The target is the UPF0102 protein Cha6605_3399 from Cyanophyceae.

Target sequence: MNTGKQGEEVVAQWLTHRGGKILHHRWRWKRGEIDLIAIEADTLLFIEVKTRNRANWDADGLLAITPQKQATIVRSAELFLLKYPHLSEYPCRFDVAIVRHQPIDRSIVGIPLQIVTDLTTDERWLLLDYITSAFDGV

Starting nanobody (VHH), numbered sequentially along the chain: QLQLVESGGGLVQAGGSLRLSCTASGSAQRQGWFRQGPGKEREFVASIYLTTQGTYYVDSVKGRFTISRDNAKNTLYLQMNSLKSEDTAVYYCAAKASLSSGGFDHWGKGTRVTVSS

Predicted structure:
């Protein structure tokens, strides 16, 4: 089971509820990859989904995106625009979503932006934070 | 403030070739060429992305024009082959400093290309 795939789903549901349109889940082409791609208010969103657990938990989820990873995401965005040139005139934004994966019986600390519960596995996915314009792509 | 300076325009017979150059004062995530023919609106010709070096062309120039970049000289080129009279235009170098821009936001003053029959 891929925990990143379910983390992308909670983000996608939250974006849809606020009026966004999801274009791609887990887009891959020519070694480029983007976790989630959406349009919201005429802006093209390239979204990195960070699933946090005890092993990689830190106080600043934004700092977990290294300069090397940022460059990789920008390269992937350029590949996307080359494949879909009709989208190349949209302003682009690079966002980061912070997601927690936990059992359904674990208490929730704070107020998540969105929750997705999988009753077949008794697990849930919490969108904890959504950081718009997390980096400029340069 | 990114500045763009074109050169290389001139008079050429149909079927001939020209190479346009654009020197930039800084880097940009996407650079390209536009043109404006007599009495027409400015139209896209070609673009190149900084990171991938990926290129994109309007259909009317595919196979005849090649966009390229010399990163050491910070210079953008447009090689124009098999020129036709409809290629007559002022050619503008343009740039998008970052992908977060809505469109090309930096422009040169243009260089004139005239294709005679």
């Amino acid at each position: 089971m891929n925990t990143g795939k379910q983390g992308e789903e909670v983000v996608a549901q939250w974006l849809t509820h606020r009026g966004g349109k999801i274009l791609h889940h887990r887009w891959r082409w020519k070694r480029g990859e983007i976790d989630l791609i959406a349009i919201e208010a005429d802006t093209l969103l390239f979204i990195e989904v960070k699933t946090r657990n005890r092993a990689n938990w830190d106080a600043d989820g934004l700092l977990a995106i290294t300069p090397q990873k940022q460059a990789t995401i920008v390269r992937s965005a350029e590949l996307f625009l080359l494949k879909y040139p009709h989208l190349s005139e949209y302003p682009c934004r690079f966002d980061v979503a912070i997601v927690r994966h936990q059992p359904i019986d674990r208490s929730i600390v704070g107020i998540p932006l969105q929750i997705v519960t999988d009753l077949t596995t008794d697990e849930r996915w919490l969108l904890l934070d959504y950081i718009t314009s997390a980096f400029d792509g340069v | 403030q990114l500045q763009l300076v074109e050169s290389g325009g001139g008079l050429v017979q149909a079927g001939g070739s020209l190479r346009l150059s654009c020197t930039a004062s800084g880097s940009a995530q996407r650079q390209g060429w536009f043109r404006q023919g007599p009495g027409k609106e400015r139209e896209f010709v070609a673009s190149i992305y900084l990171t991938t070096q990926g290129t994109y062309y309007v259909d009317s120039v595919k196979g005849r024009f090649t966009i390229s970049r010399d990163n050491a000289k910070n210079t953008l080129y447009l090689q124009m082959n098999s020129l036709k009279s409809e290629d007559t235009a002022v050619y503008y170098c343009a740039a998008k400093a970052s992908l977060s821009s809505g469109g090309f936001d930096h422009w040169g003053k243009g260089t004139r290309v005239t294709v005679s029959s």

All structures and binding changes described here are computational predictions, not laboratory measurements.

## Variant 1: Gln29→Lys

The binder mutation Gln29→Lys is predicted to be strongly deleterious relative to the starting design. Gln29 forms a hydrogen bond with Glu78, on a target helix. Lysine could in principle pair with that carboxylate, but the variant has no reliably modelled binding mode. An opposite charge is apparently not enough here, and Gln29 stays.

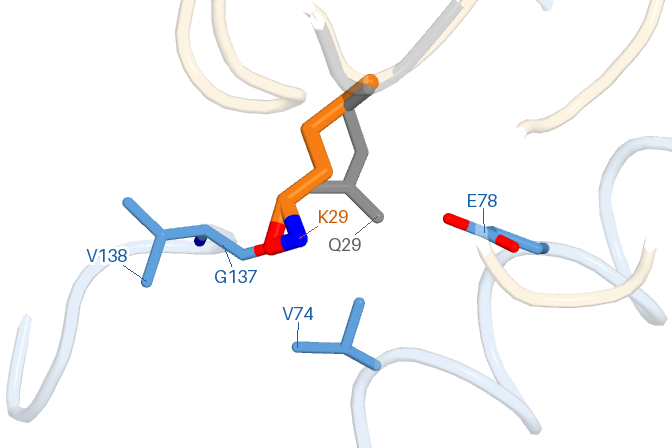
Gln29→Lys, with the old side chain in gray, the new one in orange and target residues Val74, Glu78, Gly137 and Val138 in blue. The close-ups each come from a single predicted structure, whose polar contacts are dashed; the text follows the consensus of the predictions, so the two can differ.

## Variant 2: Thr55→Tyr

With Thr55→Tyr, computed binding goes down sharply. Binder Thr55 only grazes target Leu82, and with tyrosine in its place the nanobody's position on the target becomes uncertain. The large ring may be hard to accommodate, though so faint an original contact does not establish a cause.

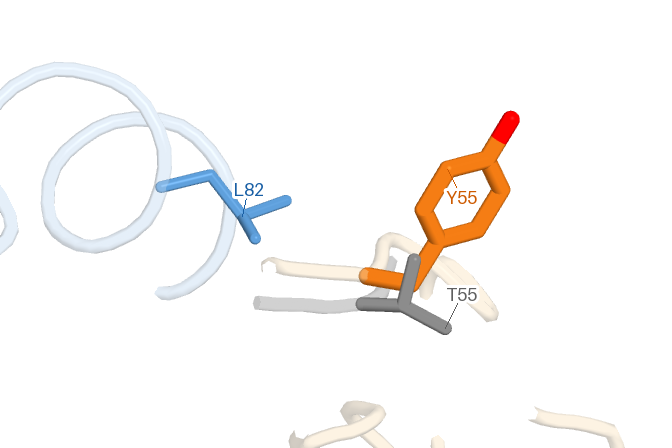
Thr55→Tyr beside target Leu82.

## Variant 3: Gly54→Val + Ser100→Tyr

Together, Gly54→Val + Ser100→Tyr are predicted to destabilize the complex severely. Both original residues sit at the margin of the interface, Gly54 by target Leu82 and Ser100 by target Pro91 and Cys92. The variant yields no dependable arrangement of the two chains. Added bulk or the loss of glycine's backbone freedom could be responsible, but the two mutations cannot be separated.

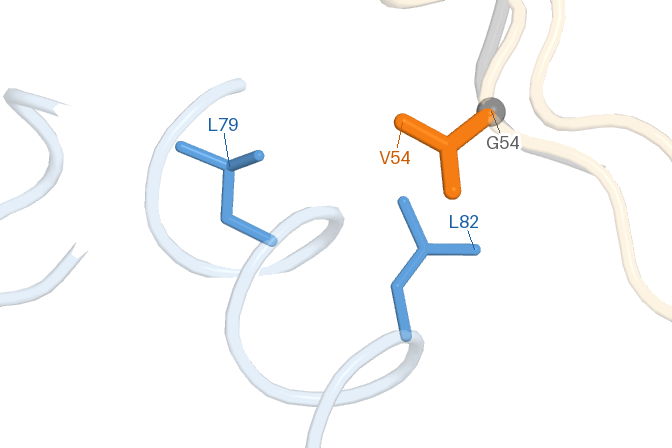
Gly54→Val near target Leu79 and Leu82, with the variant overlaid on the earlier design's pose.

## Variant 4: Tyr49→Asn

Computed binding falls steeply for Tyr49→Asn. The binder's tyrosine lies against Glu78, Leu81 and Leu82 of the target helix, whereas the asparagine variant cannot be placed with confidence. A short polar amide probably cannot cover these leucines as an aromatic ring does. The starting sequence remains the best design so far.

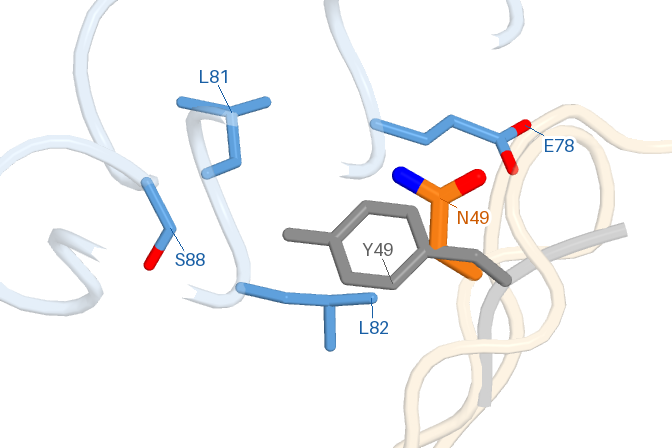
Tyr49→Asn superimposed on the earlier design's pose, with target Glu78, Leu81, Leu82 and Ser88.

## Variant 5: Thr51→Val

Thr51→Val is predicted to be beneficial. Binder Thr51 rests against target Arg75 and hydrogen-bonds to target Glu78 through both its backbone and its side chain. Valine gives up the hydroxyl bond, keeps the backbone bond and packs against both Arg75 and Glu78. These charged residues have nonpolar stems, and covering them seems to be worth more than the hydroxyl. Val51 is carried forward.

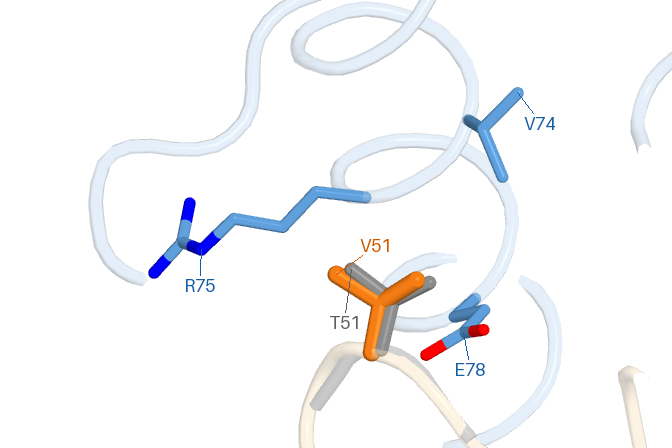
Thr51→Val with target Val74, Arg75 and Glu78.

## Variant 6: Tyr56→Phe + Gly102→Val

On the Val51 design, Tyr56→Phe + Gly102→Val is predicted to be highly deleterious. Binder Tyr56 leans on target Pro85, while Gly102 brushes the target loop at Glu89, Tyr90 and Pro91. The variant's modelled complex is too uncertain to supply new contacts. Either the missing hydroxyl or the branched side chain replacing glycine could explain the loss.

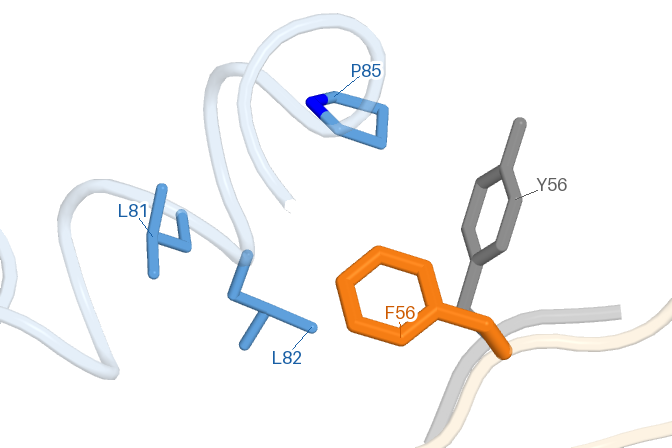
Tyr56→Phe near target Leu81, Leu82 and Pro85.

## Variant 7: Gln29→Val + Val51→Glu

Gln29→Val + Val51→Glu sends computed binding far down. Binder position 29 trades its hydrogen bond to target Glu78 for packing against target Val138. Glu51 preserves valine's contacts with target Arg75 and Glu78, backbone bond included, but brings a negative charge next to Glu78. Charge repulsion and the lost hydrogen bond are both plausible causes, and this pair does not distinguish them.

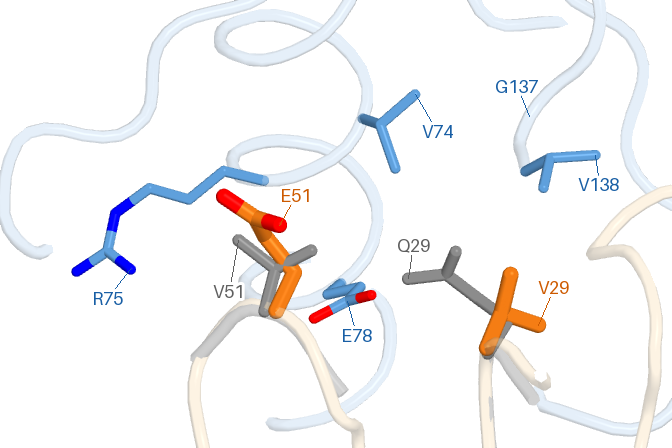
Gln29→Val + Val51→Glu with target Val74, Arg75, Glu78, Gly137 and Val138.

## Variant 8: Gln29→Asn

Gln29→Asn is predicted to be neutral. The shorter amide still makes the hydrogen bond to target Glu78. Set beside the lysine variant, this suggests that an uncharged amide of either length suits the position. The best design so far keeps Gln29.

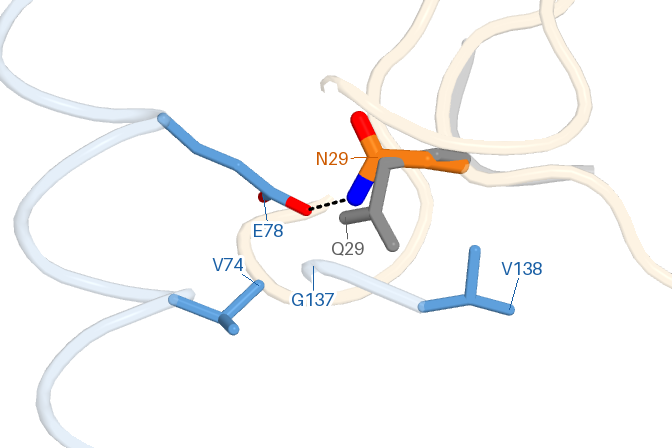
Gln29→Asn among target Val74, Glu78, Gly137 and Val138.

## Variant 9: Thr52→His

The mutation Thr52→His is predicted to destabilize the complex greatly. Binder Thr52 hydrogen-bonds to target Glu78 through backbone and side chain, and sits against Glu78 and Leu79. Histidine leaves no trustworthy binding geometry. Its ring probably cannot reproduce the close fit of a small hydroxyl-bearing residue against the helix.

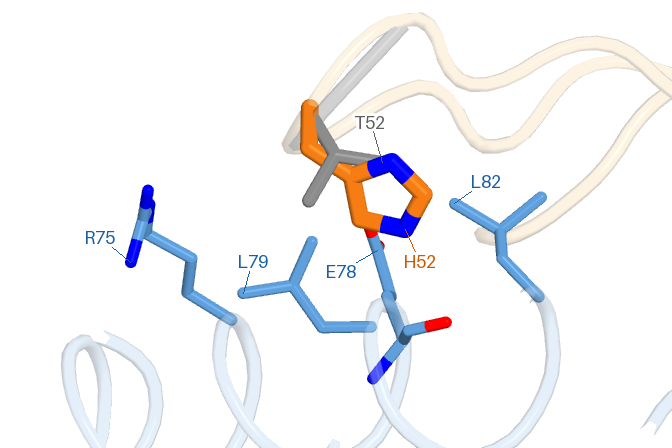
Thr52→His laid over the earlier design's pose, with target Arg75, Glu78, Leu79 and Leu82.

## Variant 10: Val51→Leu + Lys96→Arg

Computed binding goes up with Val51→Leu + Lys96→Arg. Leu51 retains the packing against target Arg75 and Glu78 and the backbone bond to Glu78, and it also reaches target Val74. Lys96 hydrogen-bonds to the backbone of target Ser88, while Arg96 engages the backbones of both Ser88 and Tyr90.

Leucine offers a longer nonpolar surface, and arginine's broad guanidinium group can bridge carbonyl oxygens. Either or both may account for the gain. The pair is carried forward in the best design so far.

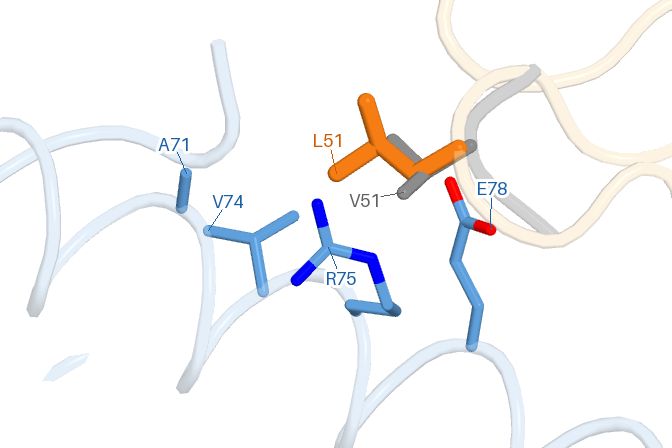
Val51→Leu with target Ala71, Val74, Arg75 and Glu78.

## Variant 11: Tyr49→Trp

Tyr49→Trp is predicted to be strongly deleterious. Tryptophan contacts the same target residues as tyrosine: Glu78, Leu81 and Leu82. Elsewhere, however, binder Gln29 loses its hydrogen bond to Glu78, and binder Leu51 no longer rests against target Arg75. The larger ring may shift how the nanobody sits on the helix. Since asparagine also fares poorly, position 49 appears to need something close to tyrosine's size and shape.

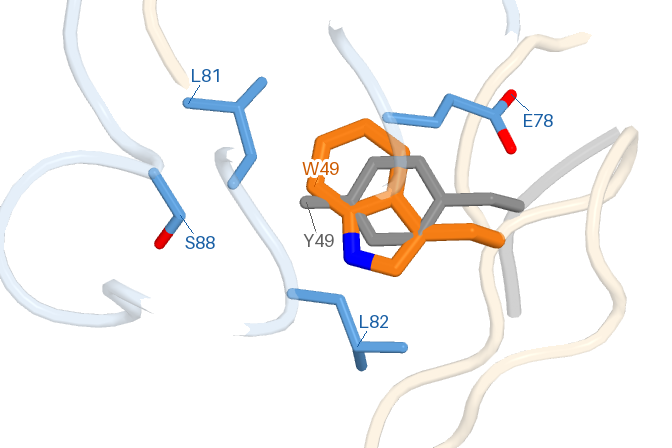
Tyr49→Trp against target Glu78, Leu81, Leu82 and Ser88.

## Variant 12: Leu99→Tyr

For Leu99→Tyr, computed binding drops by a wide margin. Binder Leu99 nestles against target Leu81, Cys92 and Phe94, and its main chain hydrogen-bonds to that of Cys92. The tyrosine variant has no well-defined placement on the target. One possible reason is that its hydroxyl finds no partner in these largely nonpolar surroundings.

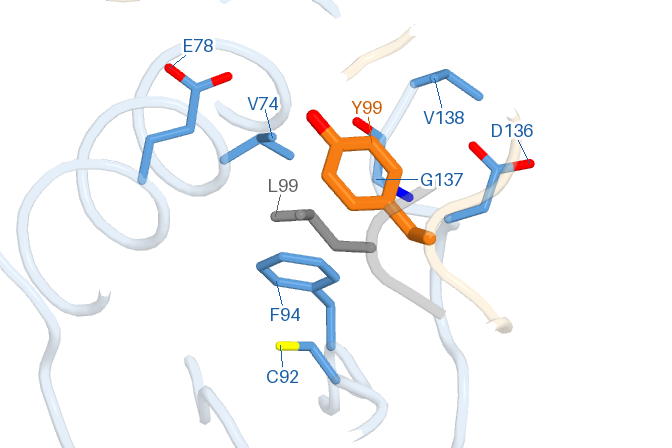
Leu99→Tyr overlaid on the earlier design's pose, with target residues including Val74, Glu78, Cys92, Phe94 and Gly137.

## Variant 13: Gly103→Leu

Gly103→Leu is predicted to destabilize the complex substantially. Glycine and leucine alike make only glancing contact with target Glu89, so the contacts do not explain the result. The binder loop may depend on a backbone shape that glycine adopts more easily, and Gly103 is retained.

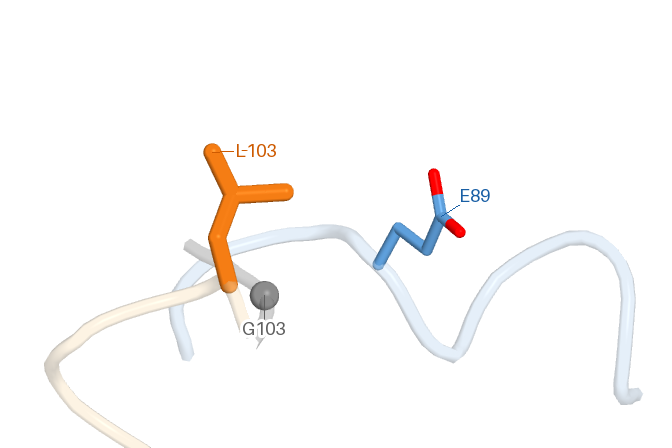
Gly103→Leu near target Glu89.

## Variant 14: Leu99→Trp

Leu99→Trp is predicted to stabilize the complex. Tryptophan keeps leucine's contacts with target Leu81, Cys92 and Phe94, along with the main-chain bond to Cys92. It also extends to target Val74, Ala77, Glu78 and Gly137, and hydrogen-bonds to the Gly137 backbone. Elsewhere, binder Arg30 gains a hydrogen bond to target Ser88, and the backbone of binder Leu50 gains one to Glu78, while Gln29 loses its bond to Glu78.

The indole seems to fill the space between the target's helix, strand and terminal loop, with its NH available to a backbone carbonyl. Tyrosine's poor result is therefore more likely a matter of shape or polar group placement than of bulk. Trp99 is carried forward.

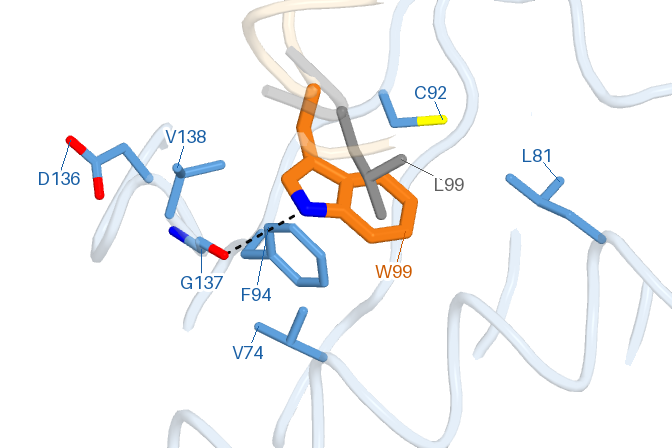
Leu99→Trp with target residues including Val74, Leu81, Cys92, Phe94 and Gly137.

## Variant 15: Leu50→Asn

Leu50→Asn leaves computed binding about the same. Both binder residues hydrogen-bond to target Glu78 through the backbone, which probably explains why exchanging a nonpolar side chain for a polar one matters little. The best design so far keeps Leu50.

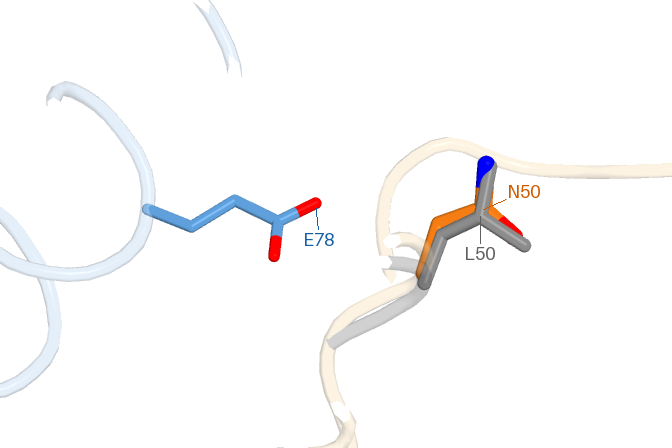
Leu50→Asn beside target Glu78.

## Variant 16: Ser98→Tyr

Ser98→Tyr is predicted to be severely deleterious. Binder Ser98 only skims target Val138, and the tyrosine variant does not settle into a credible complex. A large ring next to Trp99 might disturb the seating of that binder loop, although no modelled contact confirms this. Ser98 stays.

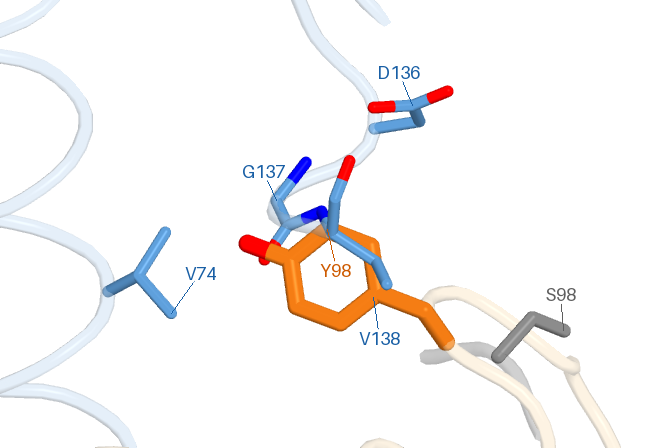
Ser98→Tyr superimposed on the earlier design's pose, with target Val74, Asp136, Gly137 and Val138.

## The overall best design

Variant 14 ranks highest in the series, with computed binding far above that of the start. It differs from the starting nanobody by Thr51→Leu + Lys96→Arg + Leu99→Trp.

Final sequence: QLQLVESGGGLVQAGGSLRLSCTASGSAQRQGWFRQGPGKEREFVASIYLLTQGTYYVDSVKGRFTISRDNAKNTLYLQMNSLKSEDTAVYYCAARASWSSGGFDHWGKGTRVTVSS

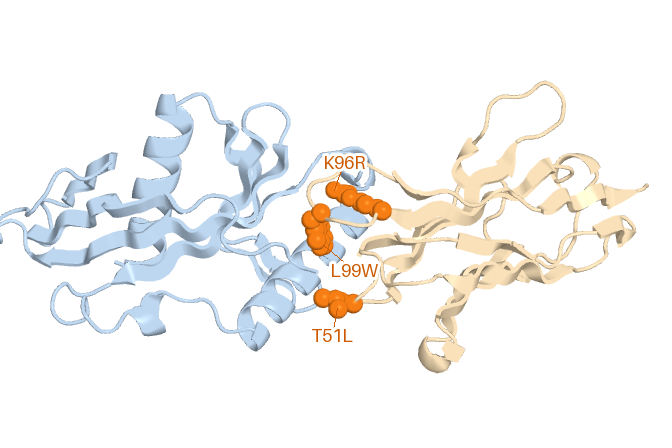
The whole final complex, with the target in pale blue, the binder in pale orange and the side chains that differ from the start as orange spheres.

## What the predictions favor

Along the target helix from Val74 to Leu82, the predictions favor nonpolar packing around a hydrogen-bonded Glu78. The binder backbone at positions 50 to 52 and the Thr52 side chain supply those bonds. Tyrosine is preferred at binder position 49 and an aliphatic residue at 51, where valine outranks threonine and leucine is assessed only alongside Arg96. Positions 29 and 50 each tolerate asparagine.

Beside the helix, the favored binder places tryptophan at 99 to pack against target Leu81, Cys92 and Phe94 and to bond with the backbones of Cys92 and Gly137. Long hydrogen-bond donors address the neighboring stretch, with binder Arg30 reaching target Ser88 and Arg96 reaching the Ser88 and Tyr90 backbones. Binder Tyr56 covers target Pro85.

The predictions disfavor lysine at binder position 29, asparagine or tryptophan at 49, histidine at 52 and tyrosine at 99. They also disfavor bulky replacements for Thr55, Ser98 and Gly103, even though these residues scarcely meet the target. The same caution may apply to Gly54, Ser100 and Gly102, and to an acidic residue at 51, but that evidence comes only from paired mutations.